# Mutations in a nanobody designed against an anti-sigma factor antagonist

The target was an anti-sigma factor antagonist from *Roseburia*: MEAAYRKEADCMIVPMPREVDHHVAGNMSREIDLLAESWHVHRIVFDFAGTDFMDSSGIGILIGRKKTMDMHAGKVTAVNLGERVYKIFEKSGLFQIISLEEEEK

The starting nanobody, numbered sequentially along its chain, was: EVQLVESGGGLVQPGGSLTLSCAASGSTISTYLMAWYRQAPGKKRELVAGIFPSGLTYYMDSVKGRFTISRDNAKNSVYLQMNSLRAEDTAVYYCAALNLDNPDSLYWGQGTLVTVSS

All structures and effects on binding described here were computed rather than measured.

## 1. F52→Y, L100→V, P103→T

When F52→Y in CDR2 and L100→V and P103→T in CDR3 were made in the starting nanobody, the first parent, predicted binding fell sharply. F52 had rested against target S56 and I59, while L100 and P103 had engaged target R84 and I88. The mutant could not be placed reliably, so the cause remained unresolved.

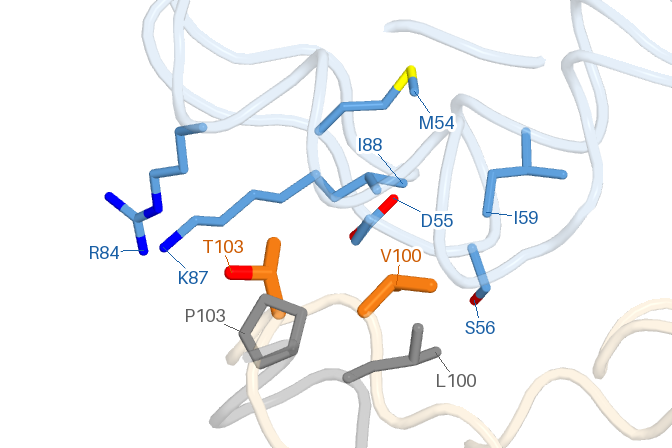
L100→V and P103→T near target I59, R84 and I88, with old side chains gray, new ones orange and target residues blue. Dashes in these pictures mark polar contacts in a single prediction; the description keeps to bonds found in a majority of the models.

## 2. L100→N, L106→I

Judged against the parent, the CDR3 mutations L100→N and L106→I conferred much weaker predicted binding. The leucines had lain against target I88 and K91, respectively. No dependable complex emerged, although a polar amide would plausibly suit the hydrophobic I88 poorly.

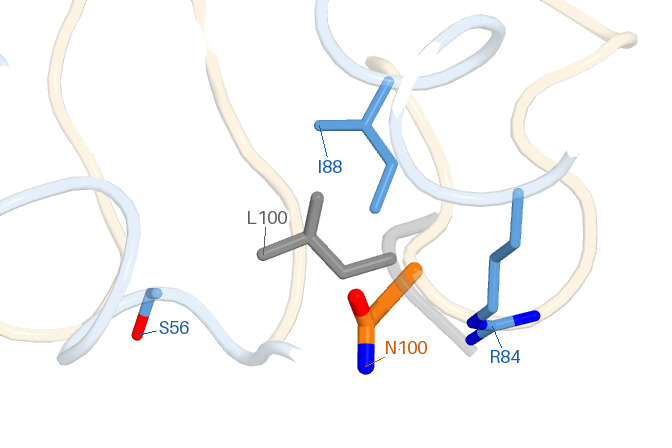
L100→N, overlaid on the parent's pose, near target S56, R84 and I88.

## 3. Y58→T, L100→Q

Given Y58→T and L100→Q, the mutant was expected to fall far short of the parent. In CDR2, Y58 had covered target I63, S92, L94 and I97 and hydrogen-bonded to the S92 backbone. Threonine probably could not span this largely hydrophobic patch, but the mutant's placement was uncertain and Q100 may have contributed.

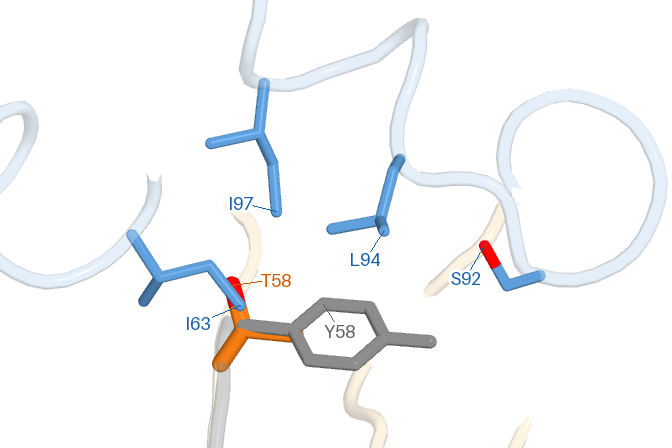
Y58→T, overlaid on the parent's pose, near target I63, S92, L94 and I97.

## 4. T57→W, Y59→F

Here T57→W and Y59→F, both in CDR2, were examined, and modelled binding was diminished. Whereas T57 had only grazed target K67, W57 lay against it and formed a backbone hydrogen bond. Binder position 59 stayed marginal to target I97. These contacts did not explain the decline.

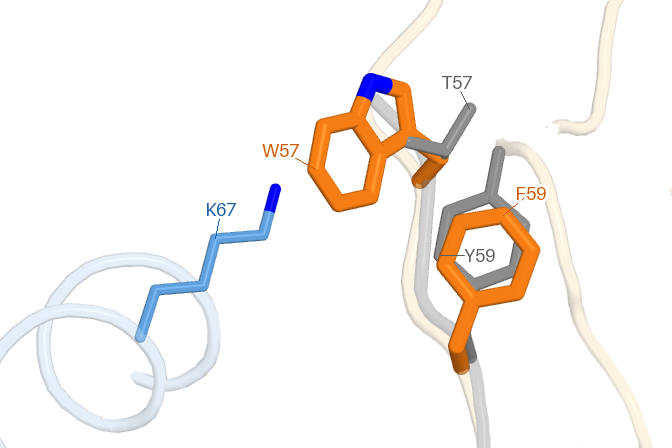
T57→W and Y59→F with target K67.

## 5. F52→L, D101→A, L106→Y

With F52→L, D101→A and L106→Y, predicted binding rose greatly, and this mutant became the parent. L52 kept target I59, while binder P53 took up target S56 and binder T57 gained a backbone hydrogen bond to target K67. The smaller leucine may have let CDR2 settle differently, though its effect was not isolated. In CDR3, A101 lost a faint contact with target R84, and Y106 retained the packing against target K91.

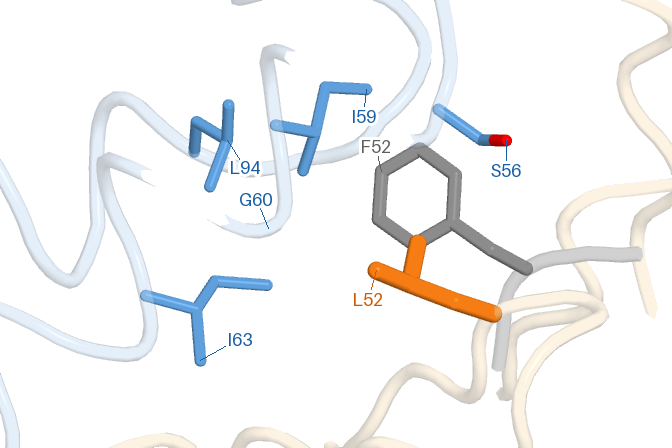
F52→L near target S56, I59 and I63.

## 6. L56→I, Y59→K, L98→I

Relative to the new parent, L56→I, Y59→K and L98→I conferred little change in predicted binding and were not retained. I56 in CDR2 kept target I63 but lost G60, and I98 in CDR3 kept target K91 but lost S92. Binder position 59 remained peripheral. These sites appeared to tolerate modest changes in packing.

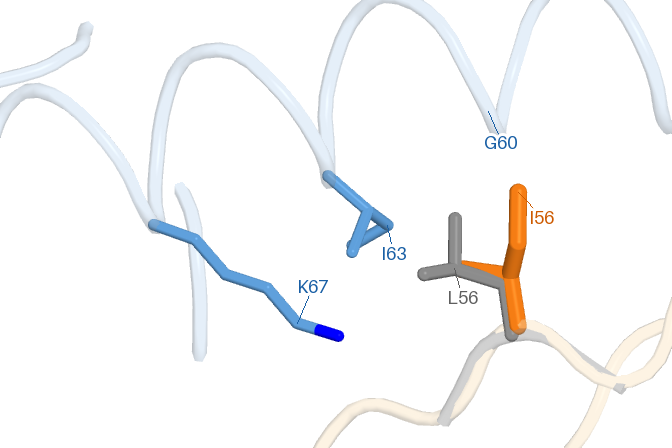
L56→I near target G60, I63 and K67.

## 7. L33→Y, T57→Q

Carrying L33→Y in CDR1 and T57→Q, the mutant was expected to bind far less well than the parent. Y33 added a hydrogen bond to the backbone of target S92, and Q57 preserved the bond to target K67, but binder L100 lost target I88. The larger ring may have disturbed CDR3, although the contacts hardly accounted for so large a drop.

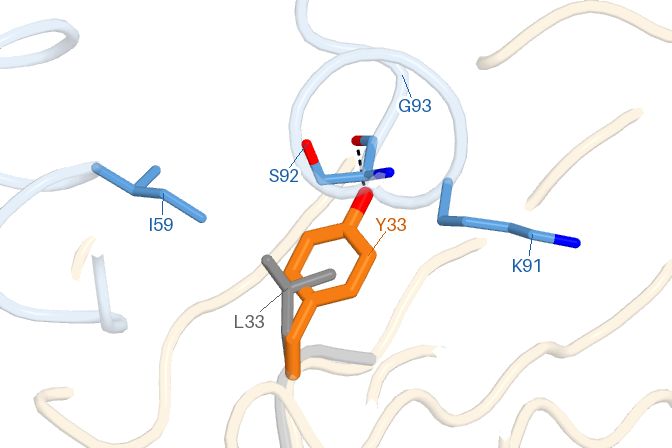
L33→Y near target I59, K91, S92 and G93.

## 8. L33→I, L56→Y, Y106→R

L33→I, L56→Y and Y106→R were examined next. Computed binding was essentially unaffected, and the parent was kept. I33 loosened its contact with target S92, and Y56 held target G60 but not I63. R106 hydrogen-bonded to the backbone of target K91, a gain perhaps offset by their neighbouring positive charges.

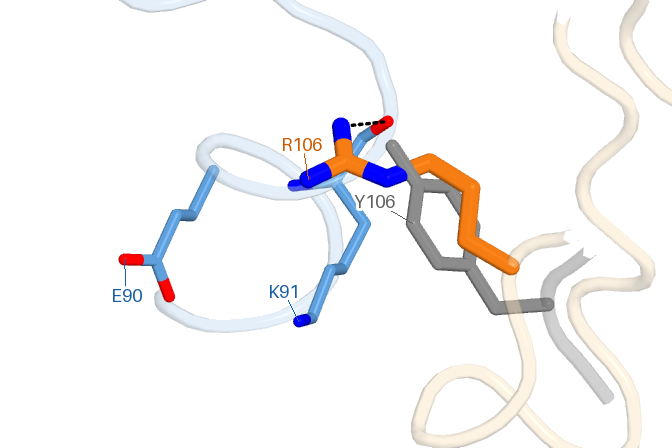
Y106→R beside target E90 and K91.

## 9. L52→V, Y58→V

When L52→V and Y58→V were introduced, predicted binding dropped steeply. L52 had reached target I59, and Y58 had reached target I63, I97 and the S92 backbone. No reliable bound arrangement was found. The valines were plausibly too short, and neither offered a hydroxyl.

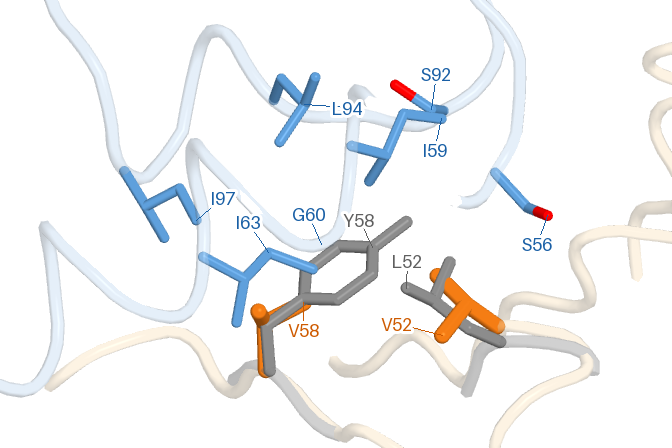
Y58→V and L52→V near target I59, I63, S92 and I97.

## 10. L52→Y, D104→W

Compared with the parent, L52→Y and D104→W conferred greatly diminished predicted binding. L52 had packed against target I59, whereas D104 in CDR3 had only brushed target K91. As in the first mutant, which also carried Y52, the complex was poorly defined, hinting that a bulky, polar-tipped ring fitted badly there.

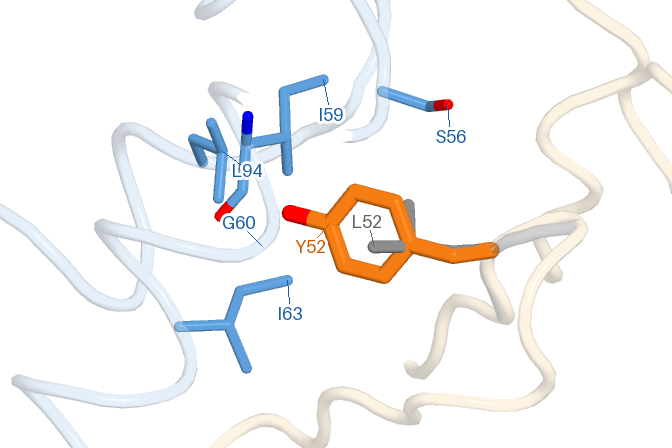
L52→Y, overlaid on the parent's pose, near target S56, I59 and I63.

## 11. T57→D, Y58→R

Given T57→D and Y58→R, the mutant was expected to trail the parent by a wide margin. T57 had bonded to target K67, and Y58 had covered target I63 and I97. The new contacts could not be established, but placing a charge against those isoleucines was probably costly.

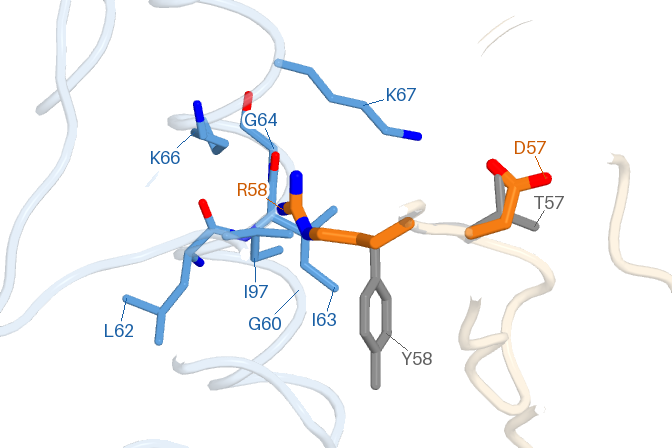
Y58→R and T57→D, overlaid on the parent's pose, near target I63, K66, K67 and I97.

## 12. L52→F, P103→T

Here the reversion L52→F was examined with P103→T, and modelled binding was strongly diminished. F52 regained target S56, and T103 formed a backbone hydrogen bond with target K91. However, binder P53, T57 and Y58 lost their respective contacts with target S56, K67 and I97. This partial reversal of mutant 5 suggested that phenylalanine displaced CDR2, without excluding an effect of T103.

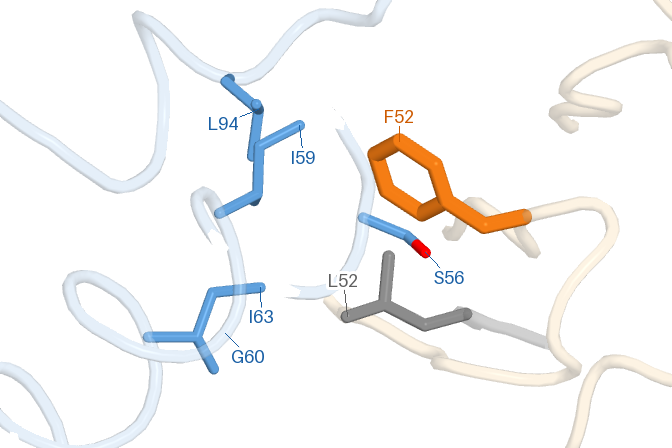
L52→F near target S56, I59 and I63.

## 13. L56→S, Y58→F, P103→A

With L56→S, Y58→F and P103→A, predicted binding went down markedly. F58 still covered target I63 and I97 but lacked the hydroxyl that had bonded to the backbone of target S92. Binder S56 gave up target G60 and I63, and A103 made only glancing contact. The missing hydrogen bond was a plausible cause, though not an isolated one.

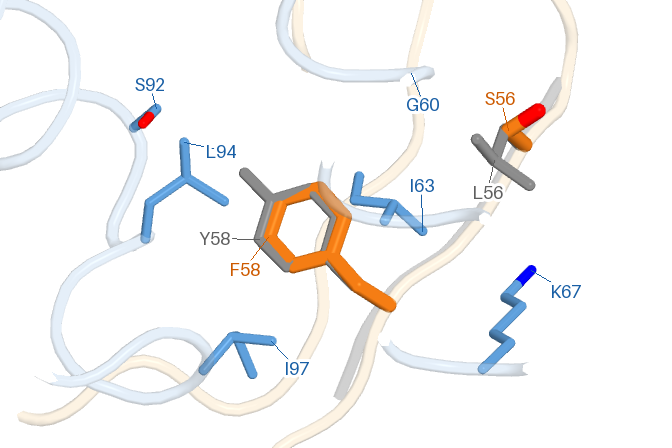
Y58→F and L56→S near target G60, I63, S92 and I97.

## 14. S54→D, S105→D

Judged against the parent, S54→D in CDR2 and S105→D in CDR3 conferred improved predicted binding, and both were carried forward. Neither position contacted the target consistently, before or after. Binder L100 and P103, however, gained backbone hydrogen bonds to target R84 and K91, respectively. The benefit may have been indirect, through loop shape or longer-range attraction to this lysine- and arginine-bearing surface.

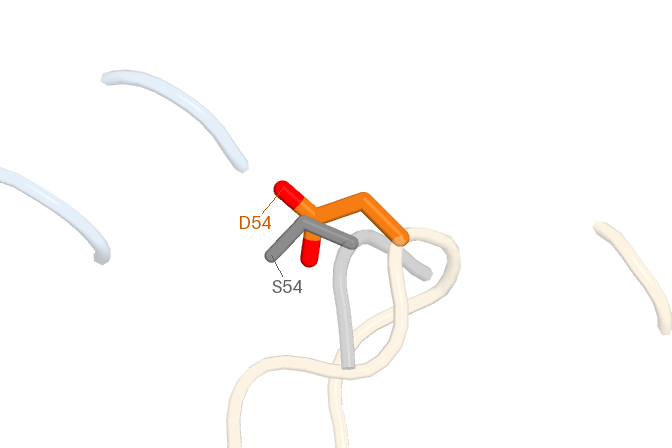
S54→D, with no target residue near enough to be drawn.

## 15. L56→Y, Y58→L

Bearing L56→Y and Y58→L, the mutant was expected to fall far below its new parent. Both original residues had contacted target I63, with Y58 also reaching target L94, I97 and the S92 backbone. No trustworthy complex was obtained. Because Y56 had been tolerated in mutant 8, the loss of Y58 seemed the likelier cause.

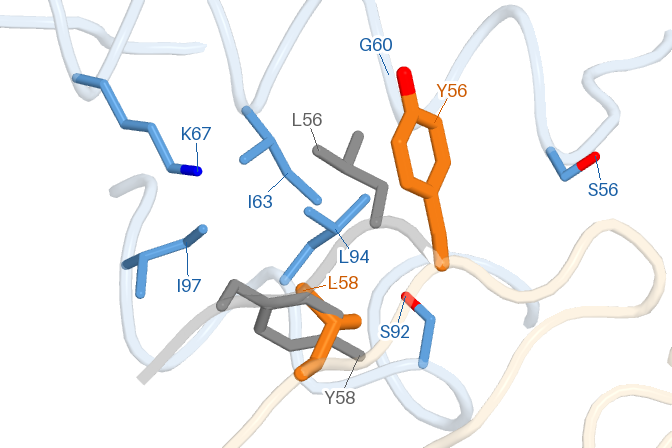
Y58→L and L56→Y near target I63, S92, L94 and I97.

## 16. L52→M, T57→W, Y58→L

L52→M, T57→W and Y58→L were examined together, and computed binding was severely reduced. M52 preserved the contacts with target S56 and I59, but W57 lost the hydrogen bond to target K67. L58 retained only target I63, suggesting that hydrophobicity could not replace tyrosine's reach and hydroxyl.

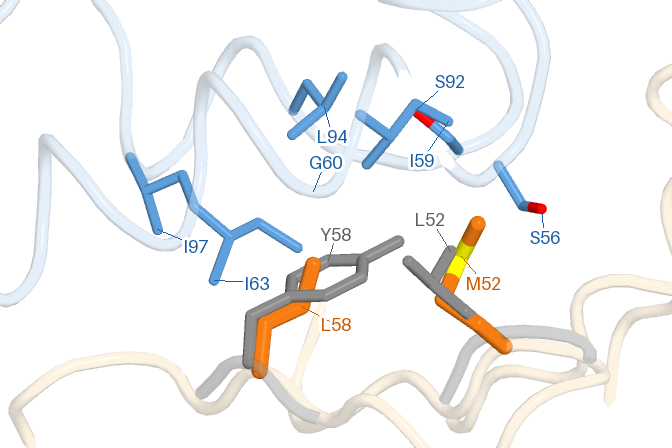
L52→M and Y58→L near target S56, I59, I63, S92 and I97.

## 17. L56→T, L100→G, Y106→R

When L56→T, L100→G and Y106→R were made, predicted binding went down. T56 kept target I63, and R106 kept target K91 while bringing a like charge beside it. L100 had packed against target S56, I59 and I88, a surface that glycine only skimmed. Removing this side chain probably contributed to the decline.

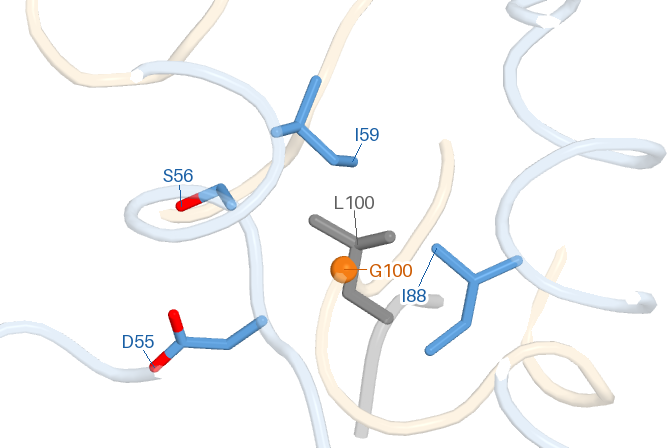
L100→G near target D55, S56, I59 and I88.

## 18. L56→S, L100→V

Relative to the parent, L56→S and L100→V conferred stronger predicted binding, and both were retained. V100 lost the backbone hydrogen bond to target R84 but kept target S56, I59 and I88 and added D55. Binder S56 released target I63, which binder L52 took up, and binder A101 gained target F53. The compact valine may have fitted more snugly, though the mutations were not separated. Their appearance in mutants 1 and 13 suggested that those losses depended on the accompanying sequence.

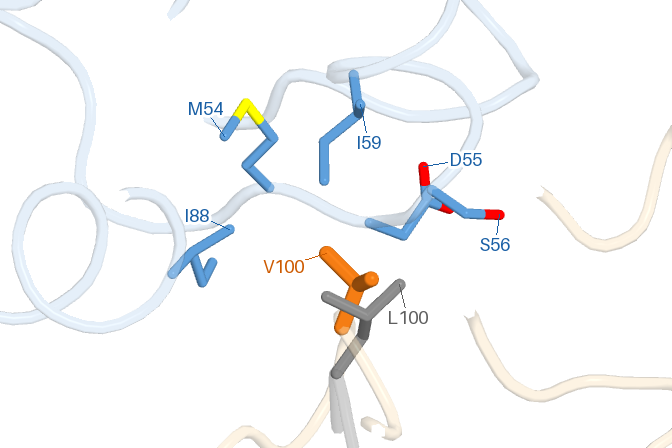
L100→V near target D55, S56, I59 and I88.

## The resulting design and the target's preferences

Mutant 18 was the best overall and was predicted to bind far better than the starting nanobody, through a confidently modelled interface. It carried F52→L, S54→D, L56→S, L100→V, D101→A, S105→D and L106→Y.

Its sequence was: EVQLVESGGGLVQPGGSLTLSCAASGSTISTYLMAWYRQAPGKKRELVAGILPDGSTYYMDSVKGRFTISRDNAKNSVYLQMNSLRAEDTAVYYCAALNVANPDDYYWGQGTLVTVSS

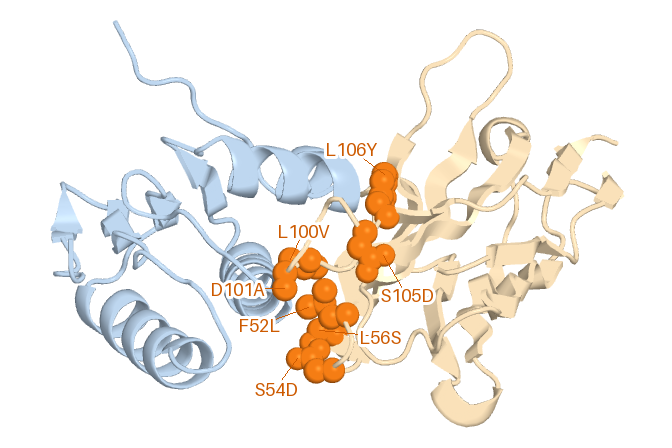
The final complex, with the target pale blue, the binder pale orange and side chains differing from the start as orange spheres.

In CDR2, the predictions favored tyrosine at 58, covering target I63 and I97 and bonding to the S92 backbone. Every mutant that replaced it fared far worse, although each carried other mutations. They also favored leucine at 52 against target I59 and I63, with binder P53 on target S56 and binder T57 bonded to target K67. Binder position 56 was more permissive.

In CDR3, they favored valine or leucine at 100 against target I59 and I88. Binder L98, P103 and Y106 surrounded target K91, while the acidic D104 formed salt bridges with target K87 and K91. Aspartates at binder 54 and 105 were favored as a pair. The framework, never varied, supplied hydrogen bonds from Y37 to target K91 and G93 and from L47 to target Q96, plus a salt bridge from K64 to target D70.

In the combinations tried, the predictions disfavored replacing binder Y58, placing aromatic rings at 33 or 52, and putting glycine or a polar amide at 100.